Client: The target is the bacterial ribonuclease VapC: MTPDVNVLVAAFRSDHPHHIVARPWLEQAVAAVSSGTTLTVMPMVVASFLRLVTSPRIFRSPTPIEQAVDFVDALLAVPGVQLMELGSEWPRLRRLCLDKQFAGNLLPDAWLAAAVVHSGEHLVSFDRDFRKSINRAHFTLLEASA

The starting antibody Fv, numbered sequentially along each chain, is: VH: EVKLLESGPGLVQPSQTLSLTCTVSGFFYTFYRDSWVRQPPGKGLEWIAAISDSGKTNYNSALKSRLSINRDTSKSQVFLKMNSLQTEDTAIYFCTRTILRTGLMYWGPGTMVTVSS VL: DIQMTQSPPSLSASLGDKVTITCQASQDIKNYLAWYQQKPGKAPRQLIRYVNKRNLGTPSRFSGSGSGRDFSFSISNVASEDIASYYCLQFYNGLTFGAGTKLEIK

A model of the two together, with the target as the first chain:
Amino acid sequence: MTPDVNVLVAAFRSDHPHHIVARPWLEQAVAAVSSGTTLTVMPMVVASFLRLVTSPRIFRSPTPIEQAVDFVDALLAVPGVQLMELGSEWPRLRRLCLDKQFAGNLLPDAWLAAAVVHSGEHLVSFDRDFRKSINRAHFTLLEASA
Amino acid sequence: EVKLLESGPGLVQPSQTLSLTCTVSGFFYTFYRDSWVRQPPGKGLEWIAAISDSGKTNYNSALKSRLSINRDTSKSQVFLKMNSLQTEDTAIYFCTRTILRTGLMYWGPGTMVTVSS
Amino acid sequence: DIQMTQSPPSLSASLGDKVTITCQASQDIKNYLAWYQQKPGKAPRQLIRYVNKRNLGTPSRFSGSGSGRDFSFSISNVASEDIASYYCLQFYNGLTFGAGTKLEIK
Repeated sequence: MTPDVNVLVAAFRSDHPHHIVARPWLEQAVAAVSSGTTLTVMPMVVASFLRLVTSPRIFRSPTPIEQAVDFVDALLAVPGVQLMELGSEWPRLRRLCLDKQFAGNLLPDAWLAAAVVHSGEHLVSFDRDFRKSINRAHFTLLEASA
Repeated sequence: EVKLLESGPGLVQPSQTLSLTCTVSGFFYTFYRDSWVRQPPGKGLEWIAAISDSGKTNYNSALKSRLSINRDTSKSQVFLKMNSLQTEDTAIYFCTRTILRTGLMYWGPGTMVTVSS
Repeated sequence: DIQMTQSPPSLSASLGDKVTITCQASQDIKNYLAWYQQKPGKAPRQLIRYVNKRNLGTPSRFSGSGSGRDFSFSISNVASEDIASYYCLQFYNGLTFGAGTKLEIK
């Protein structure tokens, strides 16, 4: 199972509007790893996470880079949490681009989708648009709290 | 910058209850657990209790019957109570914070508690 | 509870020496072990987590190794600023410190 960046950012920042939903999800995902499940982190998700939480354009009091890196290091150091090795998903991404006509600002999400489908992973996200590129058997939509 | 600051009574008498407060500032994220650690003069470090950002508590089994840890998230504060104080409870008491499972990453300067008649 | 046996209780070293401190856990703690430095009158500082992962700002002359129940911490090329007490911490289940090792420079 692998989280989209919007899940990680929401879980990490208590001032994020989806925090109440994302925080318990990530806690349960990390706890379940000790009982034999796998939590997979995608490299592009790490890069986006670090960019977003340290950005003063997004957060009034952005996270210092040292704290953001410490969190990623801590997450990846948990046994059963893995950083996915990528590169072999290119044929899948190529096909998504041609079949679904993904372009421009859709391409980063298309690459994540290609990596998820190619690796047989299960994506968790707040973004319902992933249903356009990922079979429902491999995708869970987290819903914002009421 | 993350800052932890302990406050306590300084001097207390045996059999009384210790009340400690830790105030945390400069911290804008979650997945943390706050701990109390004590150090008797000239001696080593002893973990006492912890409370997570979700409210889950853990206690040192040797001390558990005398301890209570609580928090007030609206004030960013963590509280330790220890009943039935004895002279061997004399120590510097540190507040600490960890992120996920990283051990004890952030430390306050500590507060001295002396238990004496 | 998990007990941690740290040795030696004290070390005396010359500048430039290599020193080694050990910790043994009463049960398998996986990689959930950290090493701390405490200078006199100061709070402890985490140097290494997950057995061998140096924190940001930890000099490369500090290293850790081990697995399961048996762990080591080494300082190569000991310097005068390394005068401190050193502690291991298990954080697999609950939290347990070793008894500490006081390092002095001759």

Consultant: All structures and outcomes discussed here are computed predictions, not experimental measurements.

Client: What happens with heavy-chain D53G, S54T and I99L?

Consultant: The variant ranks far lower than the start. Originally, heavy-chain D53 forms a salt bridge with target R23, I99 rests against target F71, and S54 has no stable contact. Glycine cannot make that bridge, and leucine has a different shape, but without a reliable pose the cause is uncertain.

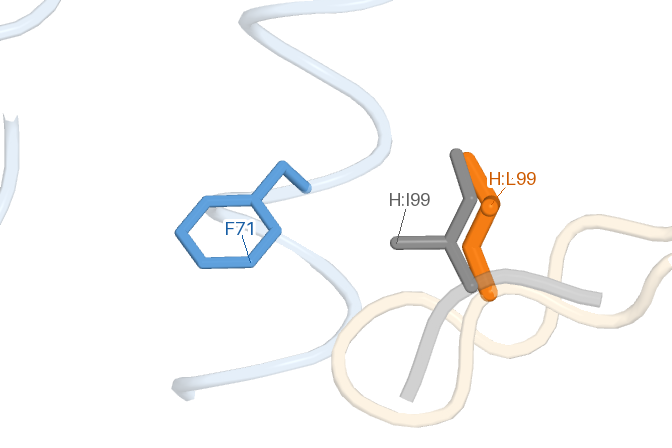
Heavy-chain I99L overlaid on the earlier pose near target F71, with the old side chain gray, the new one orange and target residues blue. Dashes in these pictures mark polar contacts in a single prediction; some don't hold up in repeat predictions, and the text doesn't count them.

Client: And light-chain N31Y, Y32R and Y50R?

Consultant: They are predicted to be strongly deleterious. Light-chain Y50 originally lies against target A77, N31 grazes target P79, and Y32 makes no lasting contact. Arginine may suit the small, nonpolar A77 poorly, though the variant has no dependable pose to confirm it.

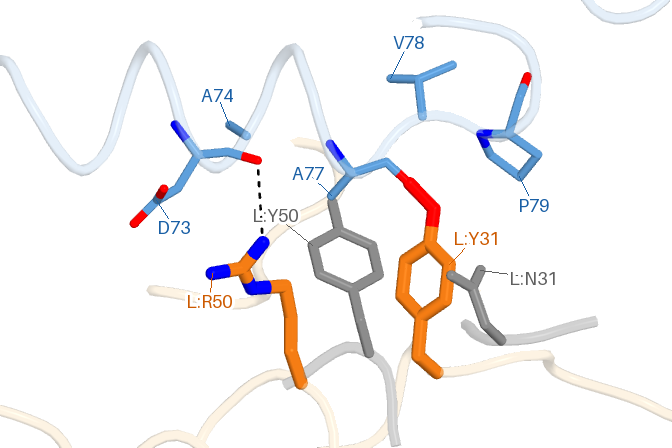
Light-chain Y50R and N31Y with target D73, A74, A77, V78 and P79.

Client: What about heavy-chain G26D and F31D with light-chain R49S?

Consultant: This comes out far behind in the prediction, so the start remains the incumbent. Heavy-chain F31 nestles among target A11, R23, L26, E27 and F71, whereas the other two residues only brush the target. Replacing that ring with a short, charged side chain probably costs substantial packing, although the variant cannot be placed with confidence.

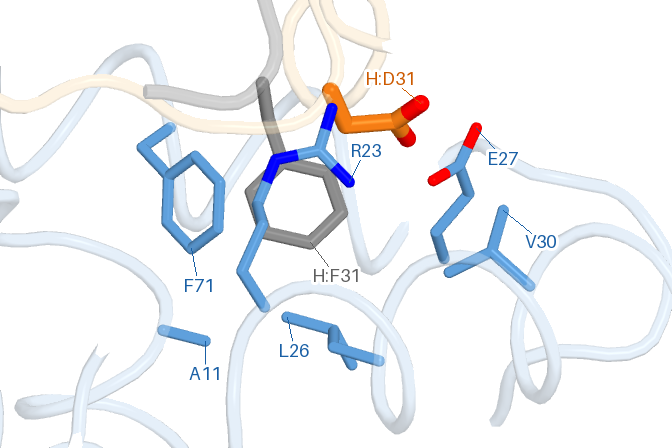
Heavy-chain F31D overlaid on the earlier pose among target A11, R23, L26, E27 and F71.

Client: How do heavy-chain F28N and S54R with light-chain N31K fare?

Consultant: The modelled interface improves, and this becomes the incumbent. In CDR-H1, F28 leans on target S61 and bonds through its backbone to target R13. Asparagine instead hydrogen-bonds to target T63 and the backbone of S61 and P62, suggesting this loop welcomes a polar partner. Heavy-chain R54 gains a salt bridge with target E27 and packing against P24 and the like-charged R23. Light-chain position 31 still only grazes the target. Either heavy-chain change could be responsible.

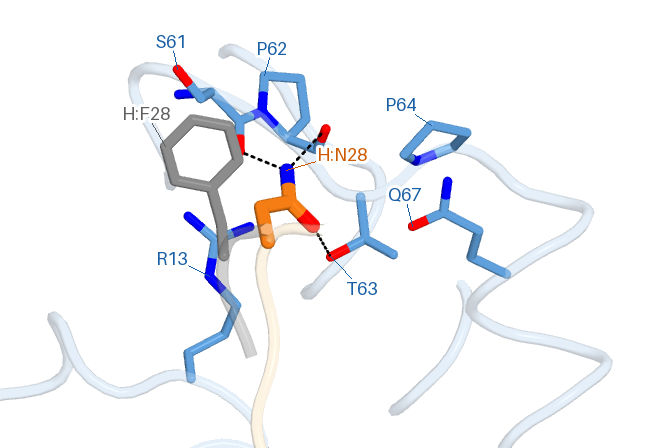
Heavy-chain F28N with target R13, S61, P62 and T63.

Client: What of heavy-chain N28E with light-chain K53T?

Consultant: The pair ranks lower and is dropped. Glutamate loses the asparagine's hydrogen bonds and sits near target D15, where repulsion is plausible. Light-chain position 53 has no stable contact either way.

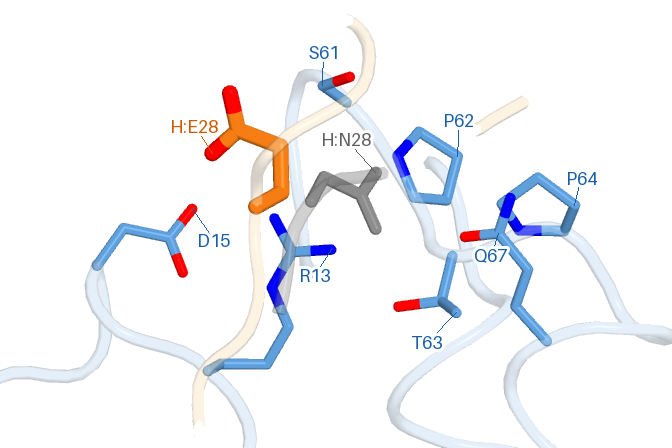
Heavy-chain N28E with target D15, S61, P62 and T63.

Client: And heavy-chain T30A, K56S and M105R?

Consultant: These come out ahead in the prediction and are kept. In CDR-H3, M105 has no steady partner, while arginine forms salt bridges with target E66 and D70, a likely source of the gain. Heavy-chain A30 gives up threonine's side-chain hydrogen bonds but retains the backbone bond to target F12. Heavy-chain position 56 stays out of contact. The pose also shifts, further blurring the credit.

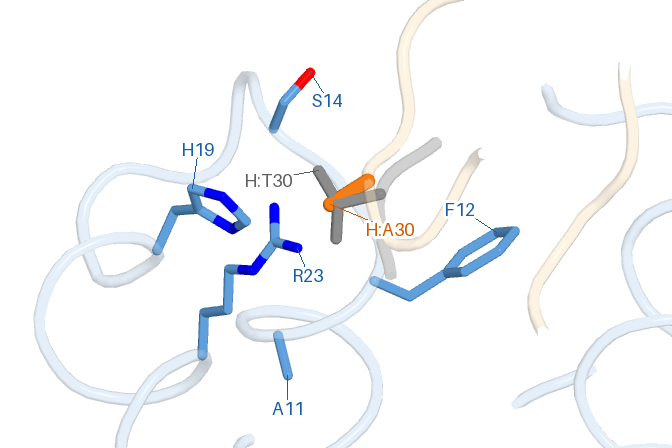
Heavy-chain T30A with target A11, F12, S14, H19 and R23.

Client: What do heavy-chain Y29F and D53L do?

Consultant: The modelled interface deteriorates sharply, leaving no trustworthy pose. Heavy-chain Y29 packs against target F12, T63 and Q67 and hydrogen-bonds to Q67. Phenylalanine lacks its hydroxyl, and leucine cannot replace the heavy-chain D53 bridge to target R23. Either loss could matter.

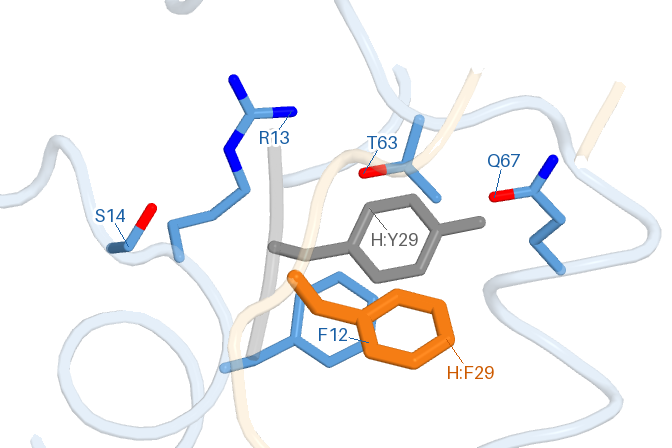
Heavy-chain Y29F with target F12, T63 and Q67.

Client: How about light-chain K30S, N93S and L95Y?

Consultant: This variant ranks higher and takes over as the incumbent. None of these positions steadily touches the target before or after, so contacts do not explain the gain.

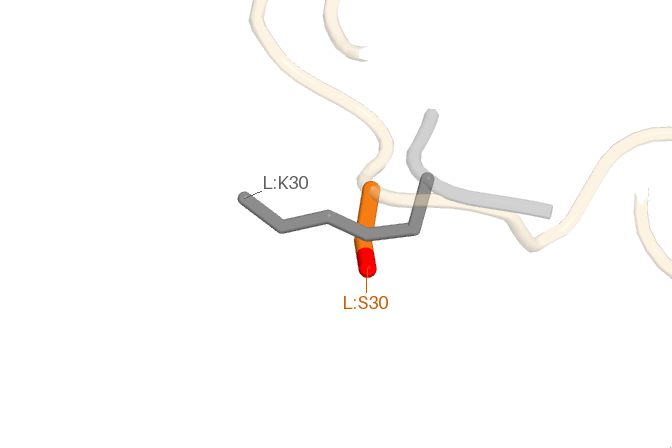
Light-chain K30S, with no target residue close enough to draw.

Client: And heavy-chain G55D with light-chain K53T?

Consultant: The combination is predicted to be beneficial, and both changes carry forward. Again, neither old nor new residues make contacts that account for it. Since K53T also accompanies heavy-chain N28E above, that earlier setback more likely reflects the glutamate.

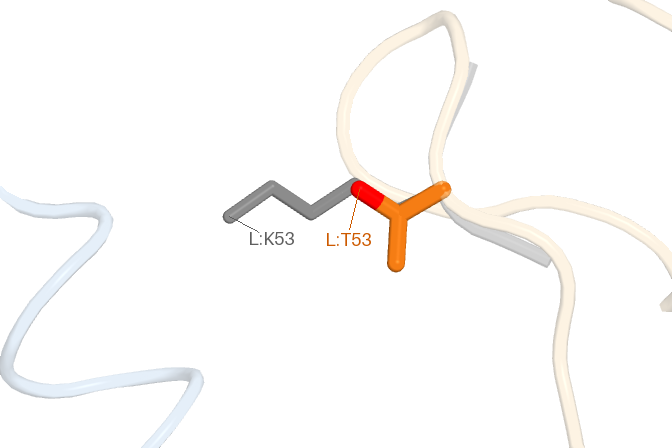
Light-chain K53T, with no target residue within drawing range.

Client: What follows from heavy-chain L100I and light-chain V51I?

Consultant: They come out behind in the prediction. Heavy-chain L100 sits against the helical target residues F71 and A74, but isoleucine only skims A74. Branching nearer the backbone may spoil the fit. Light-chain position 51 remains out of contact.

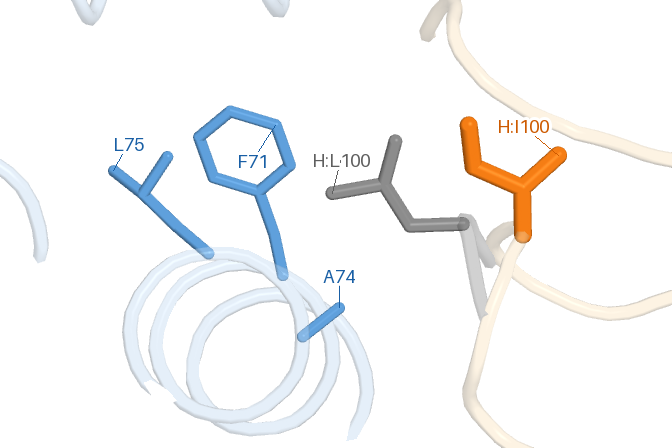
Heavy-chain L100I with target F71, A74 and L75.

Client: What about heavy-chain Y32L, R33D and T98S?

Consultant: The variant ranks much lower. None of these positions has a stable target contact in either form, yet heavy-chain N28 loses contacts with target R13 and D15, and heavy-chain F31 with target F12. The effect may be indirect, through the shape of CDR-H1.

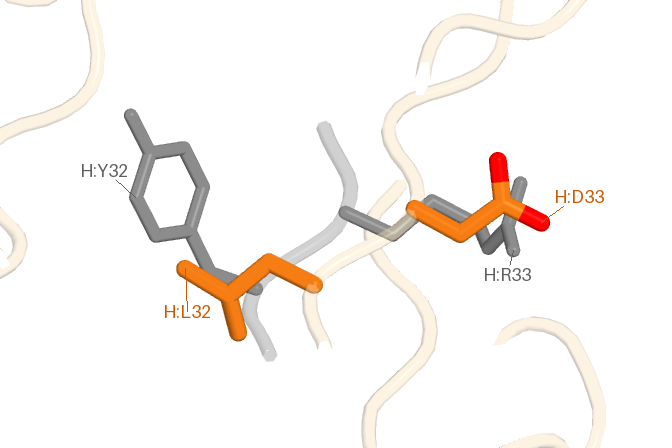
Heavy-chain Y32L and R33D, with no target residue near enough to show.

Client: And heavy-chain F31Y with light-chain R49K and L56N?

Consultant: The modelled interface deteriorates greatly. Tyrosine keeps most of the phenylalanine's neighbors but loses target L26, perhaps because a hydroxyl fits poorly there. Light-chain K49 preserves the salt bridges that R49 now makes with target D70 and D73, and position 56 still just brushes target E66. Heavy-chain F27 and N28 also lose contacts, but no single cause is isolated.

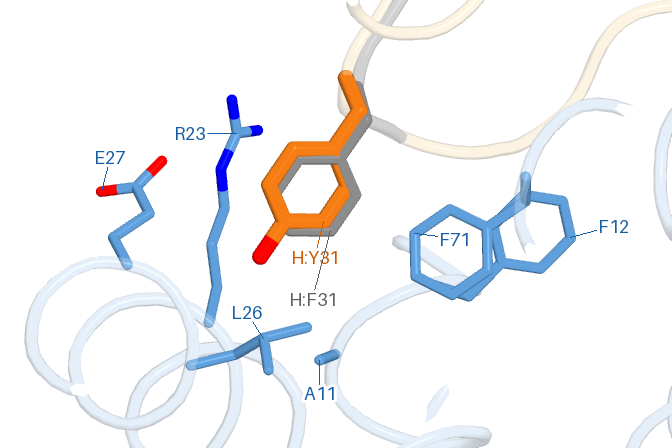
Heavy-chain F31Y among target A11, F12, R23, L26, E27 and F71.

Client: What if heavy-chain Y32L and R33D come without T98S?

Consultant: They too are predicted to be strongly deleterious, so the drop does not require T98S. Both positions still lack direct contacts, while heavy-chain F27 loses target P64 and N28 loses target D15, again suggesting a disturbed loop.

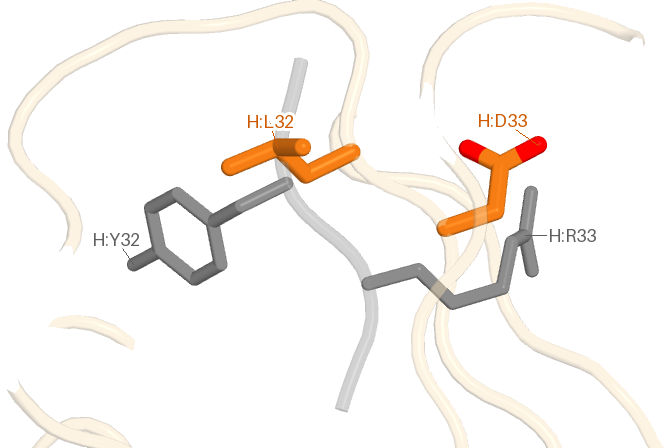
Heavy-chain Y32L and R33D, with no target residue in drawing range.

Client: How do heavy-chain R33D and L100I with light-chain R54L compare?

Consultant: They rank below the incumbent. Isoleucine again loses target F71 and scarcely reaches A74, while the other two positions have no steady contact before or after. The decline is smaller than with heavy-chain Y32L and R33D together, hinting that Y32L contributes there.

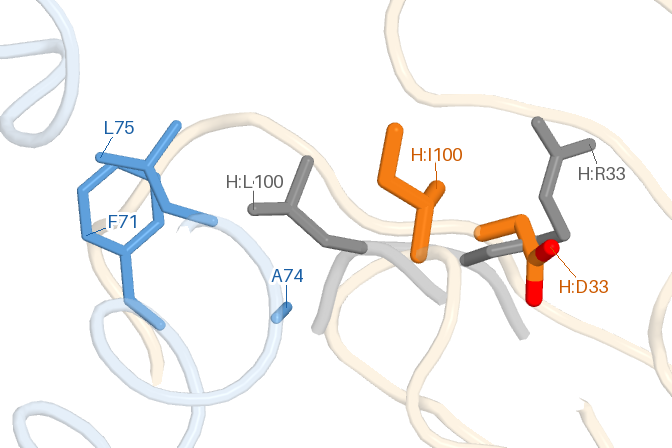
Heavy-chain L100I and R33D with target F71, A74 and L75.

Client: And heavy-chain L100V with light-chain Y50W?

Consultant: This pair is predicted to be deleterious. Valine, shorter than leucine and branched like isoleucine, also loses target F71. Tryptophan keeps the tyrosine's packing against target D73 and A77 and adds A74, but its own effect cannot be separated.

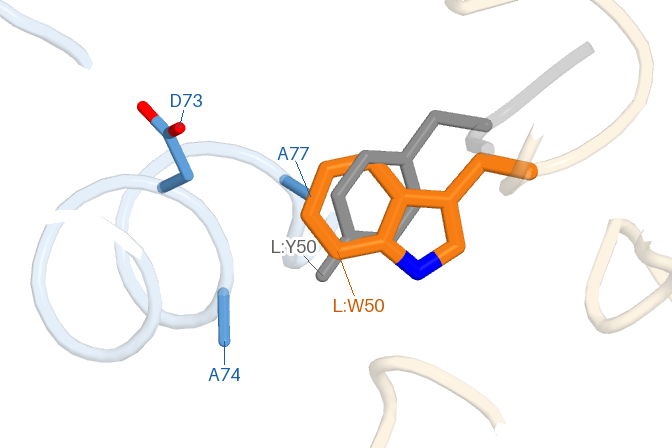
Light-chain Y50W with target D73, A74 and A77.

Client: What about heavy-chain F27L and A30Y with light-chain R49S?

Consultant: The variant falls far behind in the prediction. Leucine loses the phenylalanine's contact with target P64, and serine forfeits the bridges to target D70 and D73. The bulky tyrosine reaches target Q67 and packs against F12, but alanine's backbone bond to F12 disappears and the pose shifts. Any of these could contribute.

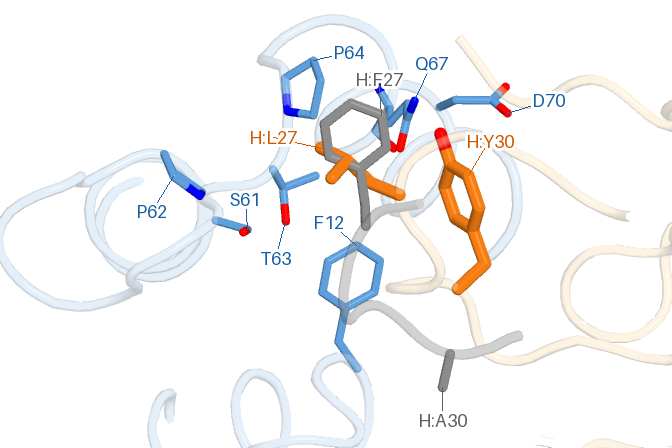
Heavy-chain A30Y and F27L with target F12, P64, Q67 and D70.

Client: Which design ranks highest overall?

Consultant: The incumbent carrying heavy-chain F28N, T30A, S54R, G55D, K56S and M105R, with light-chain K30S, N31K, K53T, N93S and L95Y. It ranks far above the start, and its interface is confidently predicted: VH: EVKLLESGPGLVQPSQTLSLTCTVSGFNYAFYRDSWVRQPPGKGLEWIAAISDRDSTNYNSALKSRLSINRDTSKSQVFLKMNSLQTEDTAIYFCTRTILRTGLRYWGPGTMVTVSS VL: DIQMTQSPPSLSASLGDKVTITCQASQDISKYLAWYQQKPGKAPRQLIRYVNTRNLGTPSRFSGSGSGRDFSFSISNVASEDIASYYCLQFYSGYTFGAGTKLEIK

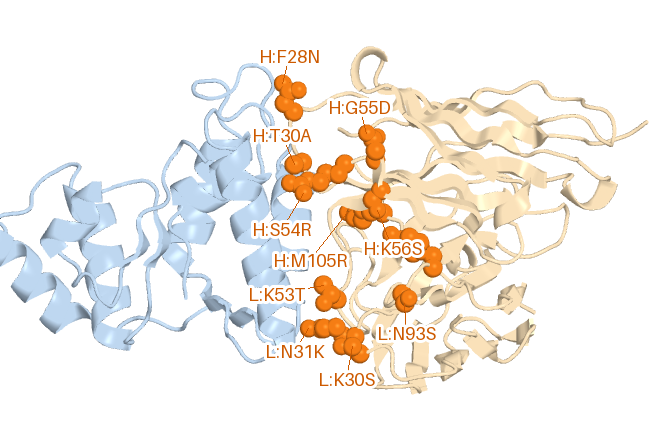
The final complex, with the target pale blue, the binder pale orange and side chains differing from the start as orange spheres.

Client: So what does this target want from a binder?

Consultant: The predictions favor a nonpolar center flanked by matched charges. Heavy-chain Y29 and F31 supply aromatic packing around target F12, while heavy-chain I99 and L100 cover target F71. Asparagine at heavy-chain 28 and a small residue at 30 appear to suit the target's loops. Heavy-chain D53 and R54 pair with target R23 and E27, and heavy-chain R105 and light-chain R49 meet the target's acidic E66, D70 and D73.

Although the changes come in groups, the predictions argue against acids at heavy-chain 28 or 31, tyrosine at 30 or 31, isoleucine or valine at 100, and losing D53. They also favor keeping light-chain R49 and Y50, as well as heavy-chain Y32 and R33, a pair that seems to matter without steadily touching the target.